Q: How does the starting design, an 88-residue minibinder, sit on its target, an archaeal DUF4352 domain-containing protein?

Target: MKAYTPLVLILMMTACLSGCTGDPDFGANISVTGVVADSDADFCGDEDEGTHCDTLTVSIEVTGESDFSTNMFYWEAVADDGSITSAPWVNGPDACAAGFTCEVTLDFDVADGAQLVELRWNNIFDEVDCEISGVY

Starting design: SKKKERRYLVKLVKKVAKLFVKNGFRAEPNAEDKTHLVIYIRYKGEEEIEAIINVYSLDNQFETDGDGEVLAEFDDLLEFAKQWIKAN

Predicted complex (target, then binder):
């Protein structure tokens, strides 16, 4: 018999560890320790008909020697319809310090009827692909 | 709308940054705030910034760090980038 509050549900989300390879300037190793999804149309508005705002709260532990950038241009999310949304608005620190944990909130614009199923971090501008995959 | 305009500016900034990368530069796009996007441009392998492109959404304008108050429309940004690459 399980009678838990909504708070317990939030803490049970987990994500895969992913590291950046091939570029020491982005050599932070991280662990995504939680992803909490919260659909809240009040955050983004819907100026383009057929979309809504989906907010992801991402808990990150930086295990490498370099800070982890939370730059909006490095984030992507994949929806269950296969669509990709990118460049979310980022609320939180600009970087997560090496050896510390941080939390950022990402506001993605998502097609109505779609649900985000994968979060990615990717620095495509230095020709280095580094994906963080999480289940939420 | 601001949301539709933001999407356009984000796509434009990404397109310009990718043009620099394709031509052998290191380009780092970023957001200073919700109305101000930037691109930091470096030679590949160098730490020193060679140029900064500032994109201001409220004025639909961009500027570079070398010109002070010179502002141009967004439609000119891609052509500016091409000319800068050619000169450098």
């Amino acid at each position: 018999m399980k009678a838990y509050t909504p708070l317990v549900l939030i803490l049970m989300m987990t994500a895969c560890l992913s590291g950046c390879t091939g570029d020491p300037d982005f050599g932070a190793n991280i662990s995504v320790t939680g992803v909490v999804a919260d659909s809240d149309a009040d955050f983004c508005g819907d100026e383009d008909e057929g979309t809504h705002c989906d907010t992801l709260t991402v808990s990150i532990e930086v295990t490498g020697e370099s800070d982890f950038s939370t730059n909006m241009f490095y984030w992507e999310a994949v929806a269950d319809d296969g669509s990709i949304t990118s460049a979310p608005w980022v609320n939180g620190p600009d970087a997560c310090a090496a050896g510390f944990t941080c939390e950022v909130t990402l506001d993605f614009d998502v097609a109505d009827g779609a649900q985000l199923v994968e979060l990615r971090w990717n620095n495509i501008f230095d020709e280095v692909d580094c994906e963080i995959s999480g289940v939420y | 709308s601001k949301k539709k305009e933001r999407r356009y500016l984000v796509k434009l900034v990404k397109k310009v940054a990718k043009l620099f990368v394709k031509n052998g530069f290191r380009a780092e796009p970023n957001a200073e705030d919700k109305t101000h996007l930037v691109i930091y441009i470096r030679y590949k392998g160098e730490e020193e910034i060679e140029a900064i492109i500032n994109v201001y959404s409220l004025d639909n304008q961009f500027e570079t760090d070398g010109d002070g108050e010179v502002l141009a429309e967004f439609d000119d940004l891609l052509e500016f980038a091409k000319q800068w690459i050619k000169a450098n």

A: The structures and binding outcomes here are predictions, with no measurements behind them. The binder uses mainly its first helix and first strand. Its Val10, Val13, Lys14 and Pro29, with second-strand Leu37, surround target Phe73, while its Ala17 and Val21 meet target Phe125.

Q: What does p.Val10Ala + p.Glu28Ile + p.Lys34Arg do to the binder?

A: Originally Val10 touches target Phe73 and Ala87, Glu28 grazes target Asn71 and Tyr74, and loop residue Lys34 rests on target Trp89. The variant ranks about level and is not kept. Arg34 gains a salt bridge to target Asp107, perhaps offsetting Ala10's shorter reach.

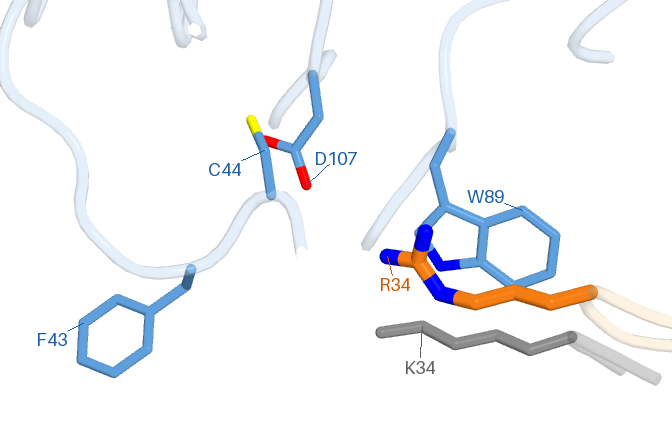
Binder p.Lys34Arg near target Trp89 and Asp107, with the old side chain gray, the new orange and the target blue. Here and below, any dashes link polar atoms that lie close in one sampled model; the description keeps to bonds found in a majority of the models.

Q: And p.Ala17Val + p.Asn30Met?

A: Ala17 touches target Phe125; Asn30 hydrogen-bonds to target Asn71. A weaker binder is expected, with no reliable pose to explain why.

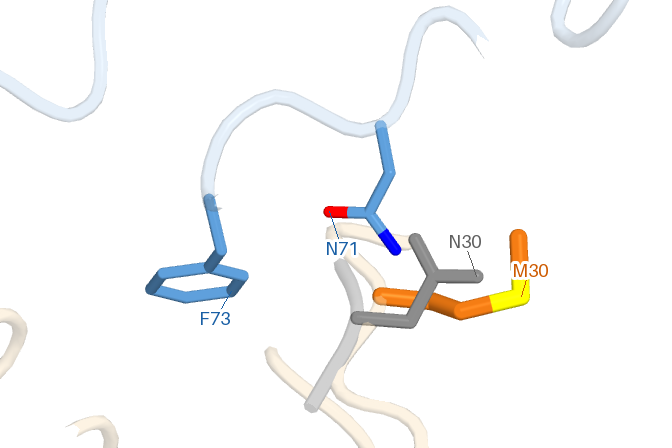
Binder p.Asn30Met near target Asn71 and Phe73.

Q: What about p.Lys3Tyr + p.Lys4Thr + p.Glu28Ala?

A: In the helix, Lys3 pairs with target Asp109 and Lys4 brushes target Asp48; Glu28 is peripheral. This ranks lower. Its placement is uncertain, but removing positive charges beside acidic residues may hurt.

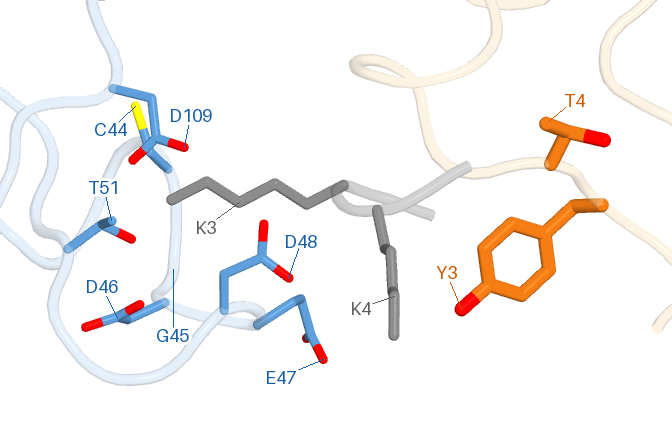
Binder p.Lys3Tyr + p.Lys4Thr, overlaid on the earlier pose, near target Asp48 and Asp109.

Q: How does p.Ala17Asn + p.Pro29Lys fare?

A: Both original residues touch target Phe125; Pro29 also meets target Phe73 and hydrogen-bonds through its backbone to target Asn71. The variant ranks far lower and cannot be placed confidently. Polar side chains plausibly suit this aromatic patch poorly.

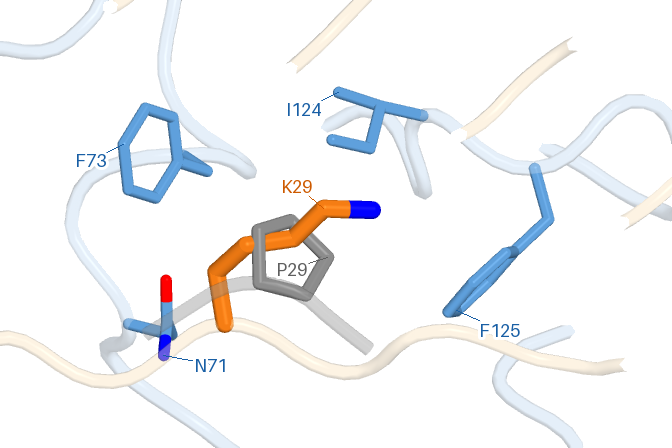
Binder p.Pro29Lys near target Asn71, Phe73 and Phe125.

Q: And p.Arg7Gln + p.Asp33Glu?

A: Arg7 pairs with target Asp109; Asp33 skims target Trp89. The ranking is essentially unchanged, so the starting design stays. Gln7 has no lasting contact, suggesting that salt bridge is dispensable.

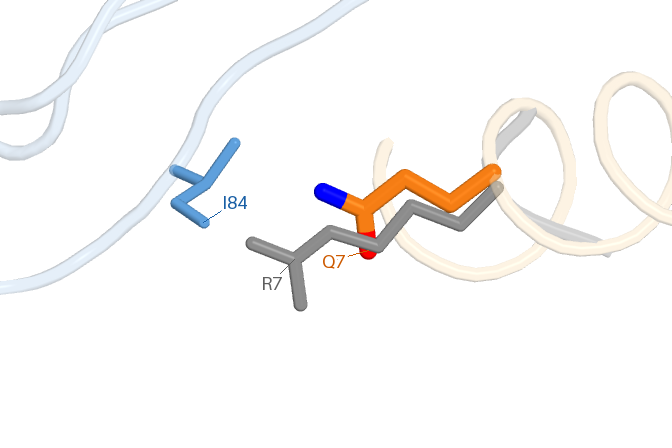
Binder p.Arg7Gln near target Ile84, with the old binder overlaid on the new pose.

Q: What happens with p.Pro29Val + p.Lys34His?

A: Pro29 lies against target Phe73 and Phe125, and Lys34 against target Trp89. A much weaker binder is expected. No dependable pose emerges, though losing proline's backbone constraint could matter.

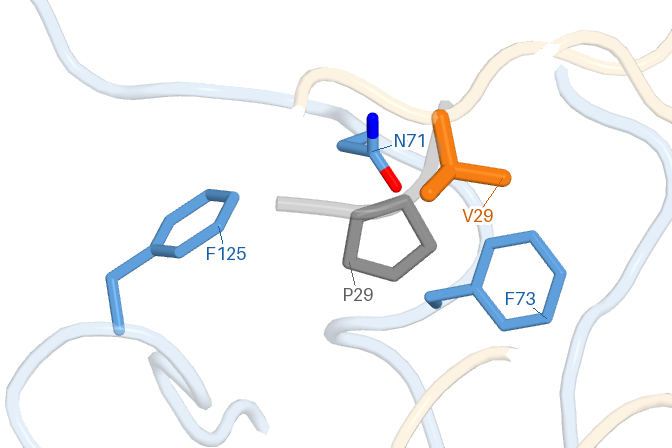
Binder p.Pro29Val near target Asn71, Phe73 and Phe125.

Q: And p.Asn30Asp + p.Tyr43Arg?

A: Asn30 hydrogen-bonds to target Asn71; the binder's loop residue Tyr43 has no stable contact. This ranks higher and becomes the running best. Asp30 loses that bond and Arg43 stays unengaged, so their contacts don't explain it. The gain may lie elsewhere: binder Arg6 and Lys34 now reach target Phe43, and Ala31 reaches target Trp89.

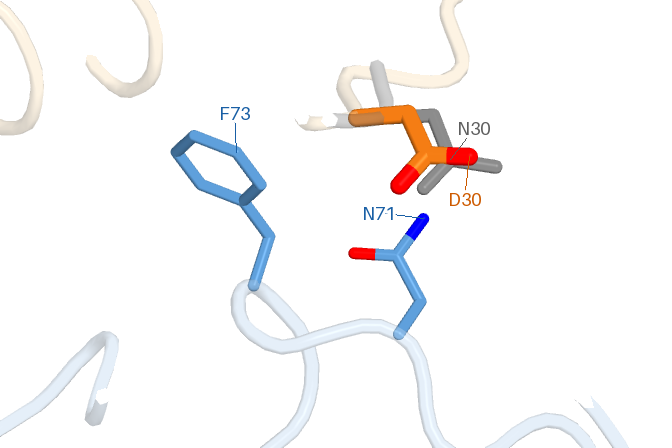
Binder p.Asn30Asp near target Asn71 and Phe73.

Q: From there, what does p.Lys14Leu + p.Lys18Ile + p.Glu28Asp do?

A: Both helix lysines touch target Phe125, Lys14 also hydrogen-bonds to target Ser86, and Glu28 remains marginal. The variant ranks lower. Ile18 meets target Ile124 and Asp28 disengages. Leu14 keeps the aromatic packing but cannot make the hydrogen bond, which may contribute.

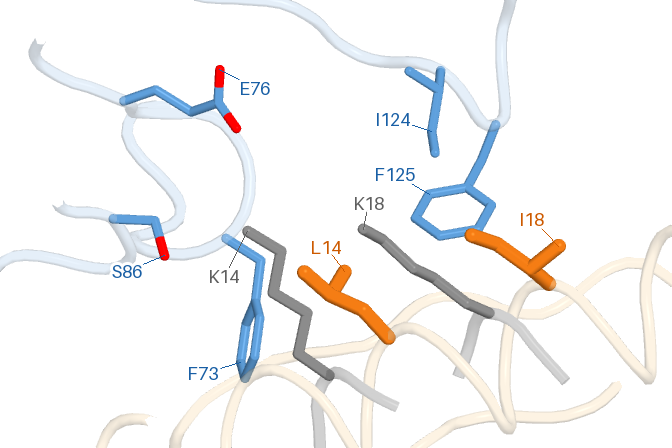
Binder p.Lys14Leu + p.Lys18Ile near target Phe73, Ser86, Ile124 and Phe125.

Q: What of p.Val10Gln + p.Arg26His + p.Pro29Val?

A: Val10 and Pro29 contact target Phe73; Arg26 pairs with target Asp126. This ranks far lower, without a trustworthy pose. Val29 again accompanies a large drop, although it is never tested alone.

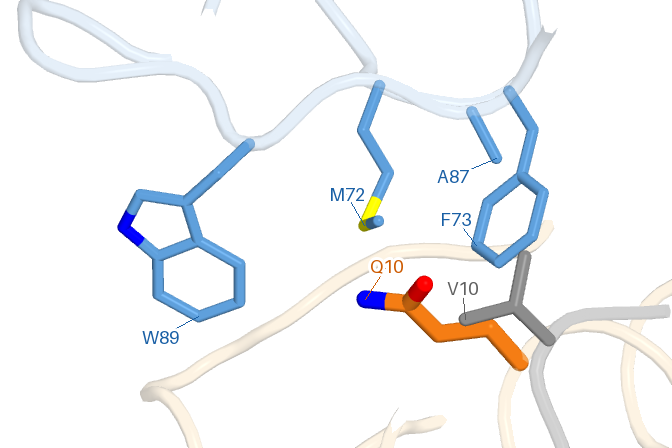
Binder p.Val10Gln near target Met72 and Phe73.

Q: And p.Lys4Arg + p.Arg6Trp + p.Leu58Met?

A: Lys4 grazes target Glu49, Arg6 touches target Phe43, and loop residue Leu58 has no steady partner. This is expected to be a stronger binder and is carried forward. Arg4 forms salt bridges to target Asp46 and Glu49, while Trp6 spans target Phe43 and Trp89. Charge pairing and the broad aromatic ring may both help; Met58 adds no contact.

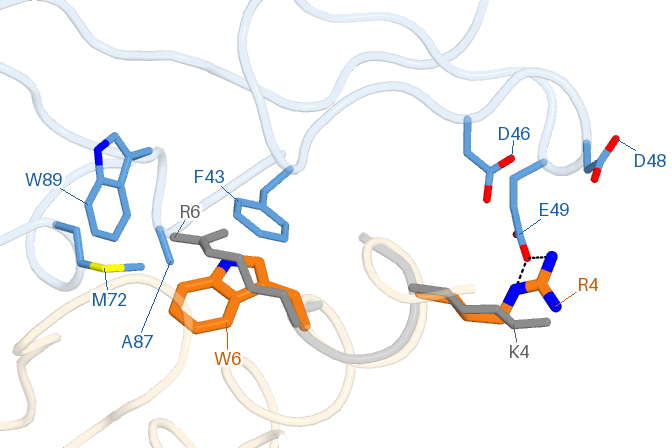
Binder p.Lys4Arg + p.Arg6Trp near target Phe43, Asp46, Glu49 and Trp89.

Q: How about p.Val13Ile + p.Leu37Glu?

A: Both original residues sit against target Phe73. The variant ranks far lower. Ile13 keeps that contact, Glu37 nearly loses it, and the binder shifts. A carboxylate beside this hydrophobic cluster is the likelier cause.

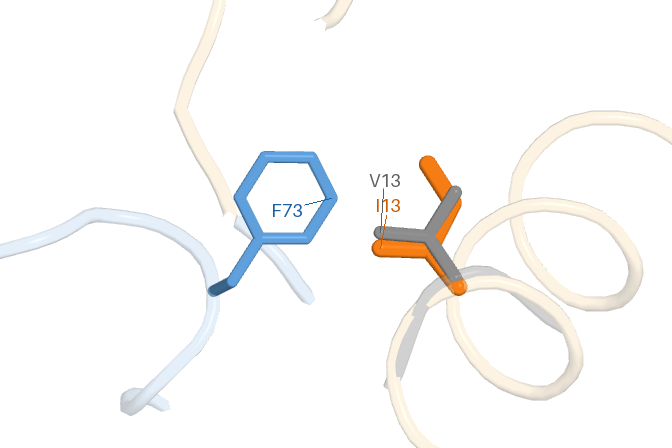
Binder p.Val13Ile near target Phe73, with the old binder overlaid on the new pose.

Q: And p.Lys3Leu + p.Val21Asn?

A: Lys3 now hydrogen-bonds to the backbone of target Cys44 and Gly45; Val21 touches target Phe125. Predicted binding is weaker. Asn21 keeps its neighbor, but the pose moves, Leu3 lies against acidic target residues, and binder Trp6 loses its aromatic partners. The lysine's bonds may help hold the helix in place.

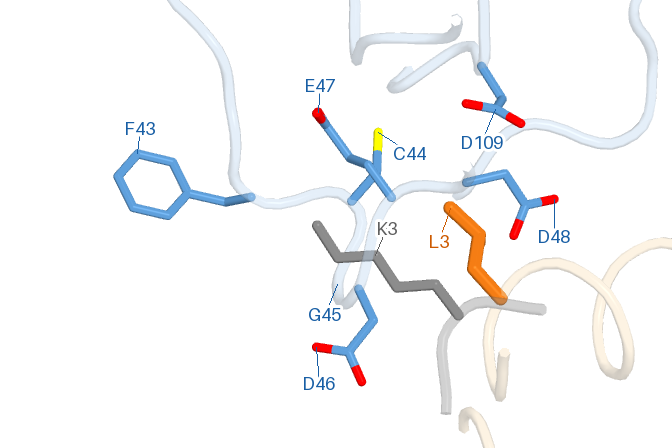
Binder p.Lys3Leu near target Cys44, Gly45 and Asp46.

Q: What does p.Pro29Ala + p.Ala31Tyr do?

A: Pro29 contacts target Asn71, Phe73 and Phe125; Ala31 touches target Trp89. It ranks lower, although Ala29 retains those contacts and Tyr31 adds a hydrogen bond to target Val90's backbone. Lost rigidity may contribute, as may binder Lys14 releasing target Glu76 and Ser86.

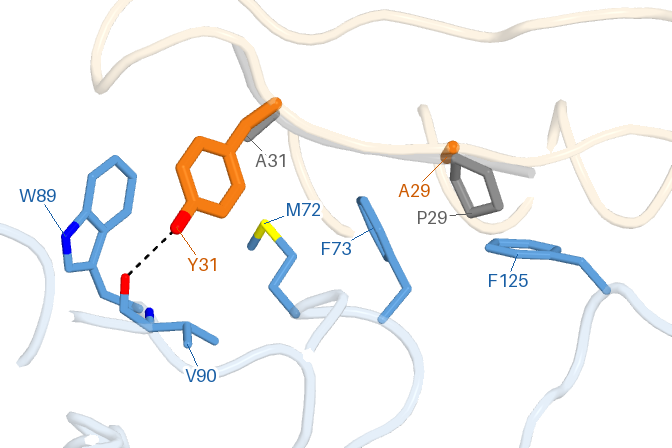
Binder p.Pro29Ala + p.Ala31Tyr near target Phe73, Trp89 and Val90.

Q: And p.Arg26Glu + p.Glu63Leu?

A: First-strand Arg26 pairs with target Asp126; fourth-strand Glu63 makes no consistent contact. The variant ranks higher and becomes the running best. Glu26 gives up the salt bridge and leans on target Phe125, while Leu63 stays unengaged. The contacts offer no clear explanation.

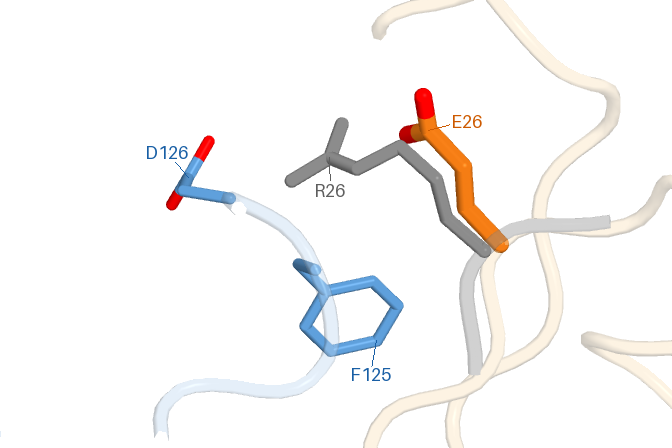
Binder p.Arg26Glu near target Phe125 and Asp126.

Q: What about p.Trp6Arg + p.Lys14Asn?

A: Trp6 covers target Phe43 and Trp89; Lys14 touches target Phe73 and pairs with target Glu76. This is expected to be a much weaker binder. Both replacements hardly reach the target, probably loosening the helix's hold.

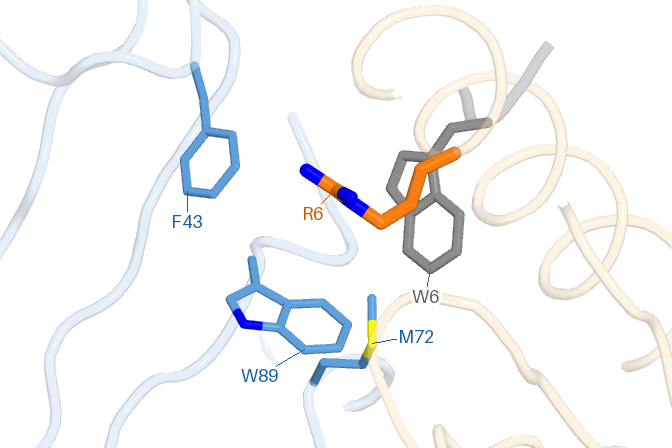
Binder p.Trp6Arg near target Phe43, Met72 and Trp89.

Q: And p.Arg4Tyr + p.Pro29Asn?

A: Arg4 pairs with target Glu49; Pro29 meets target Asn71, Phe73 and Ile124. The ranking is far lower. In a different pose, Tyr4 has no stable partner and Asn29 lies by target Met72 and Trp89. Either original residue may help set the orientation.

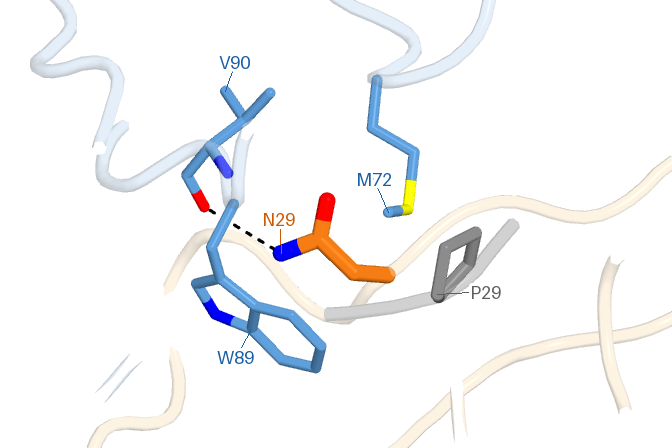
Binder p.Pro29Asn near target Met72, Trp89 and Val90, with the old binder overlaid on the new pose.

Q: How does p.Arg4Met + p.Ala27Met compare?

A: Arg4 has its salt bridge to target Glu49; Ala27 brushes target Ile124 and Phe125. This ranks lower. Met4 still touches target Glu49 and Met27 settles on target Phe125, but packing apparently cannot replace the charge pair.

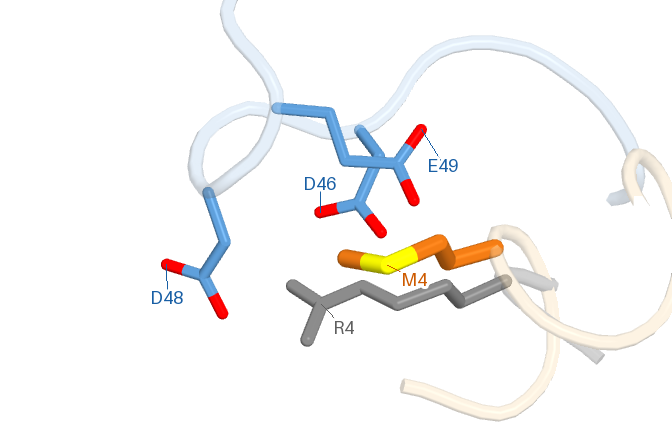
Binder p.Arg4Met near target Asp46, Asp48 and Glu49.

Q: And p.Pro29Ala + p.Lys34Ile?

A: Pro29 sits on target Phe73 and Ile124; Lys34 lies along target Phe43 and Trp89 and pairs with target Asp42. A weaker binder is expected. Both replacements keep aromatic contacts, so the missing salt bridge or proline's lost rigidity may be responsible.

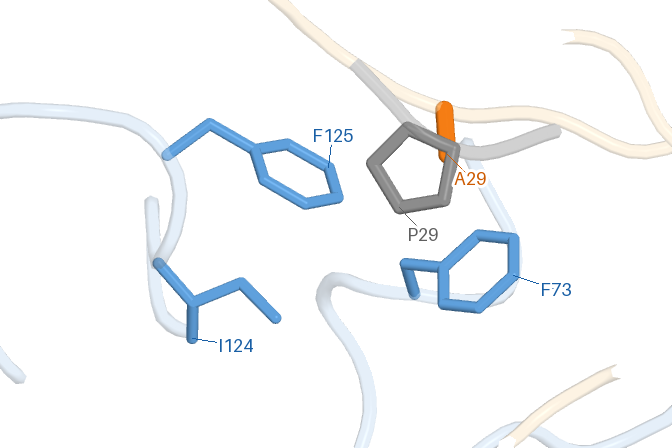
Binder p.Pro29Ala near target Phe73, Ile124 and Phe125.

Q: Which design is best overall?

A: The one carrying p.Lys4Arg + p.Arg6Trp + p.Arg26Glu + p.Asn30Asp + p.Tyr43Arg + p.Leu58Met + p.Glu63Leu. It ranks far higher than the start, with a confidently predicted interface.

Its sequence: SKKREWRYLVKLVKKVAKLFVKNGFEAEPDAEDKTHLVIYIRRKGEEEIEAIINVYSMDNQFLTDGDGEVLAEFDDLLEFAKQWIKAN

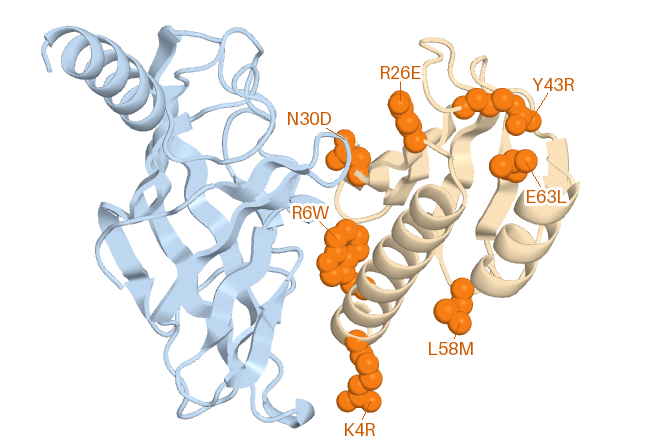
The final complex, with the target pale blue, the binder pale orange and substituted side chains as orange spheres.

Q: What does this target want from a binder?

A: The predictions favor hydrophobic cover for its aromatic residues. Binder Val10, Val13, Pro29 and Leu37 surround target Phe73, and a large aromatic at binder position 6 joins target Phe43 and Trp89.

Around that, they favor long, positively charged side chains: binder Lys3 for the backbone of target Cys44 and Gly45, Arg4 for target Glu49, Lys14 for target Glu76, and Lys34 for target Asp42. Not every salt bridge seems necessary, since the original ones at binder positions 7 and 26 go without an overall penalty.

They argue against neutralizing the binder's positions 3, 4, 14 and 34, placing an acid at 37, or replacing Pro29, as every variant lacking that proline ranks lower. Because the substitutions come in groups, each single-position preference remains an inference.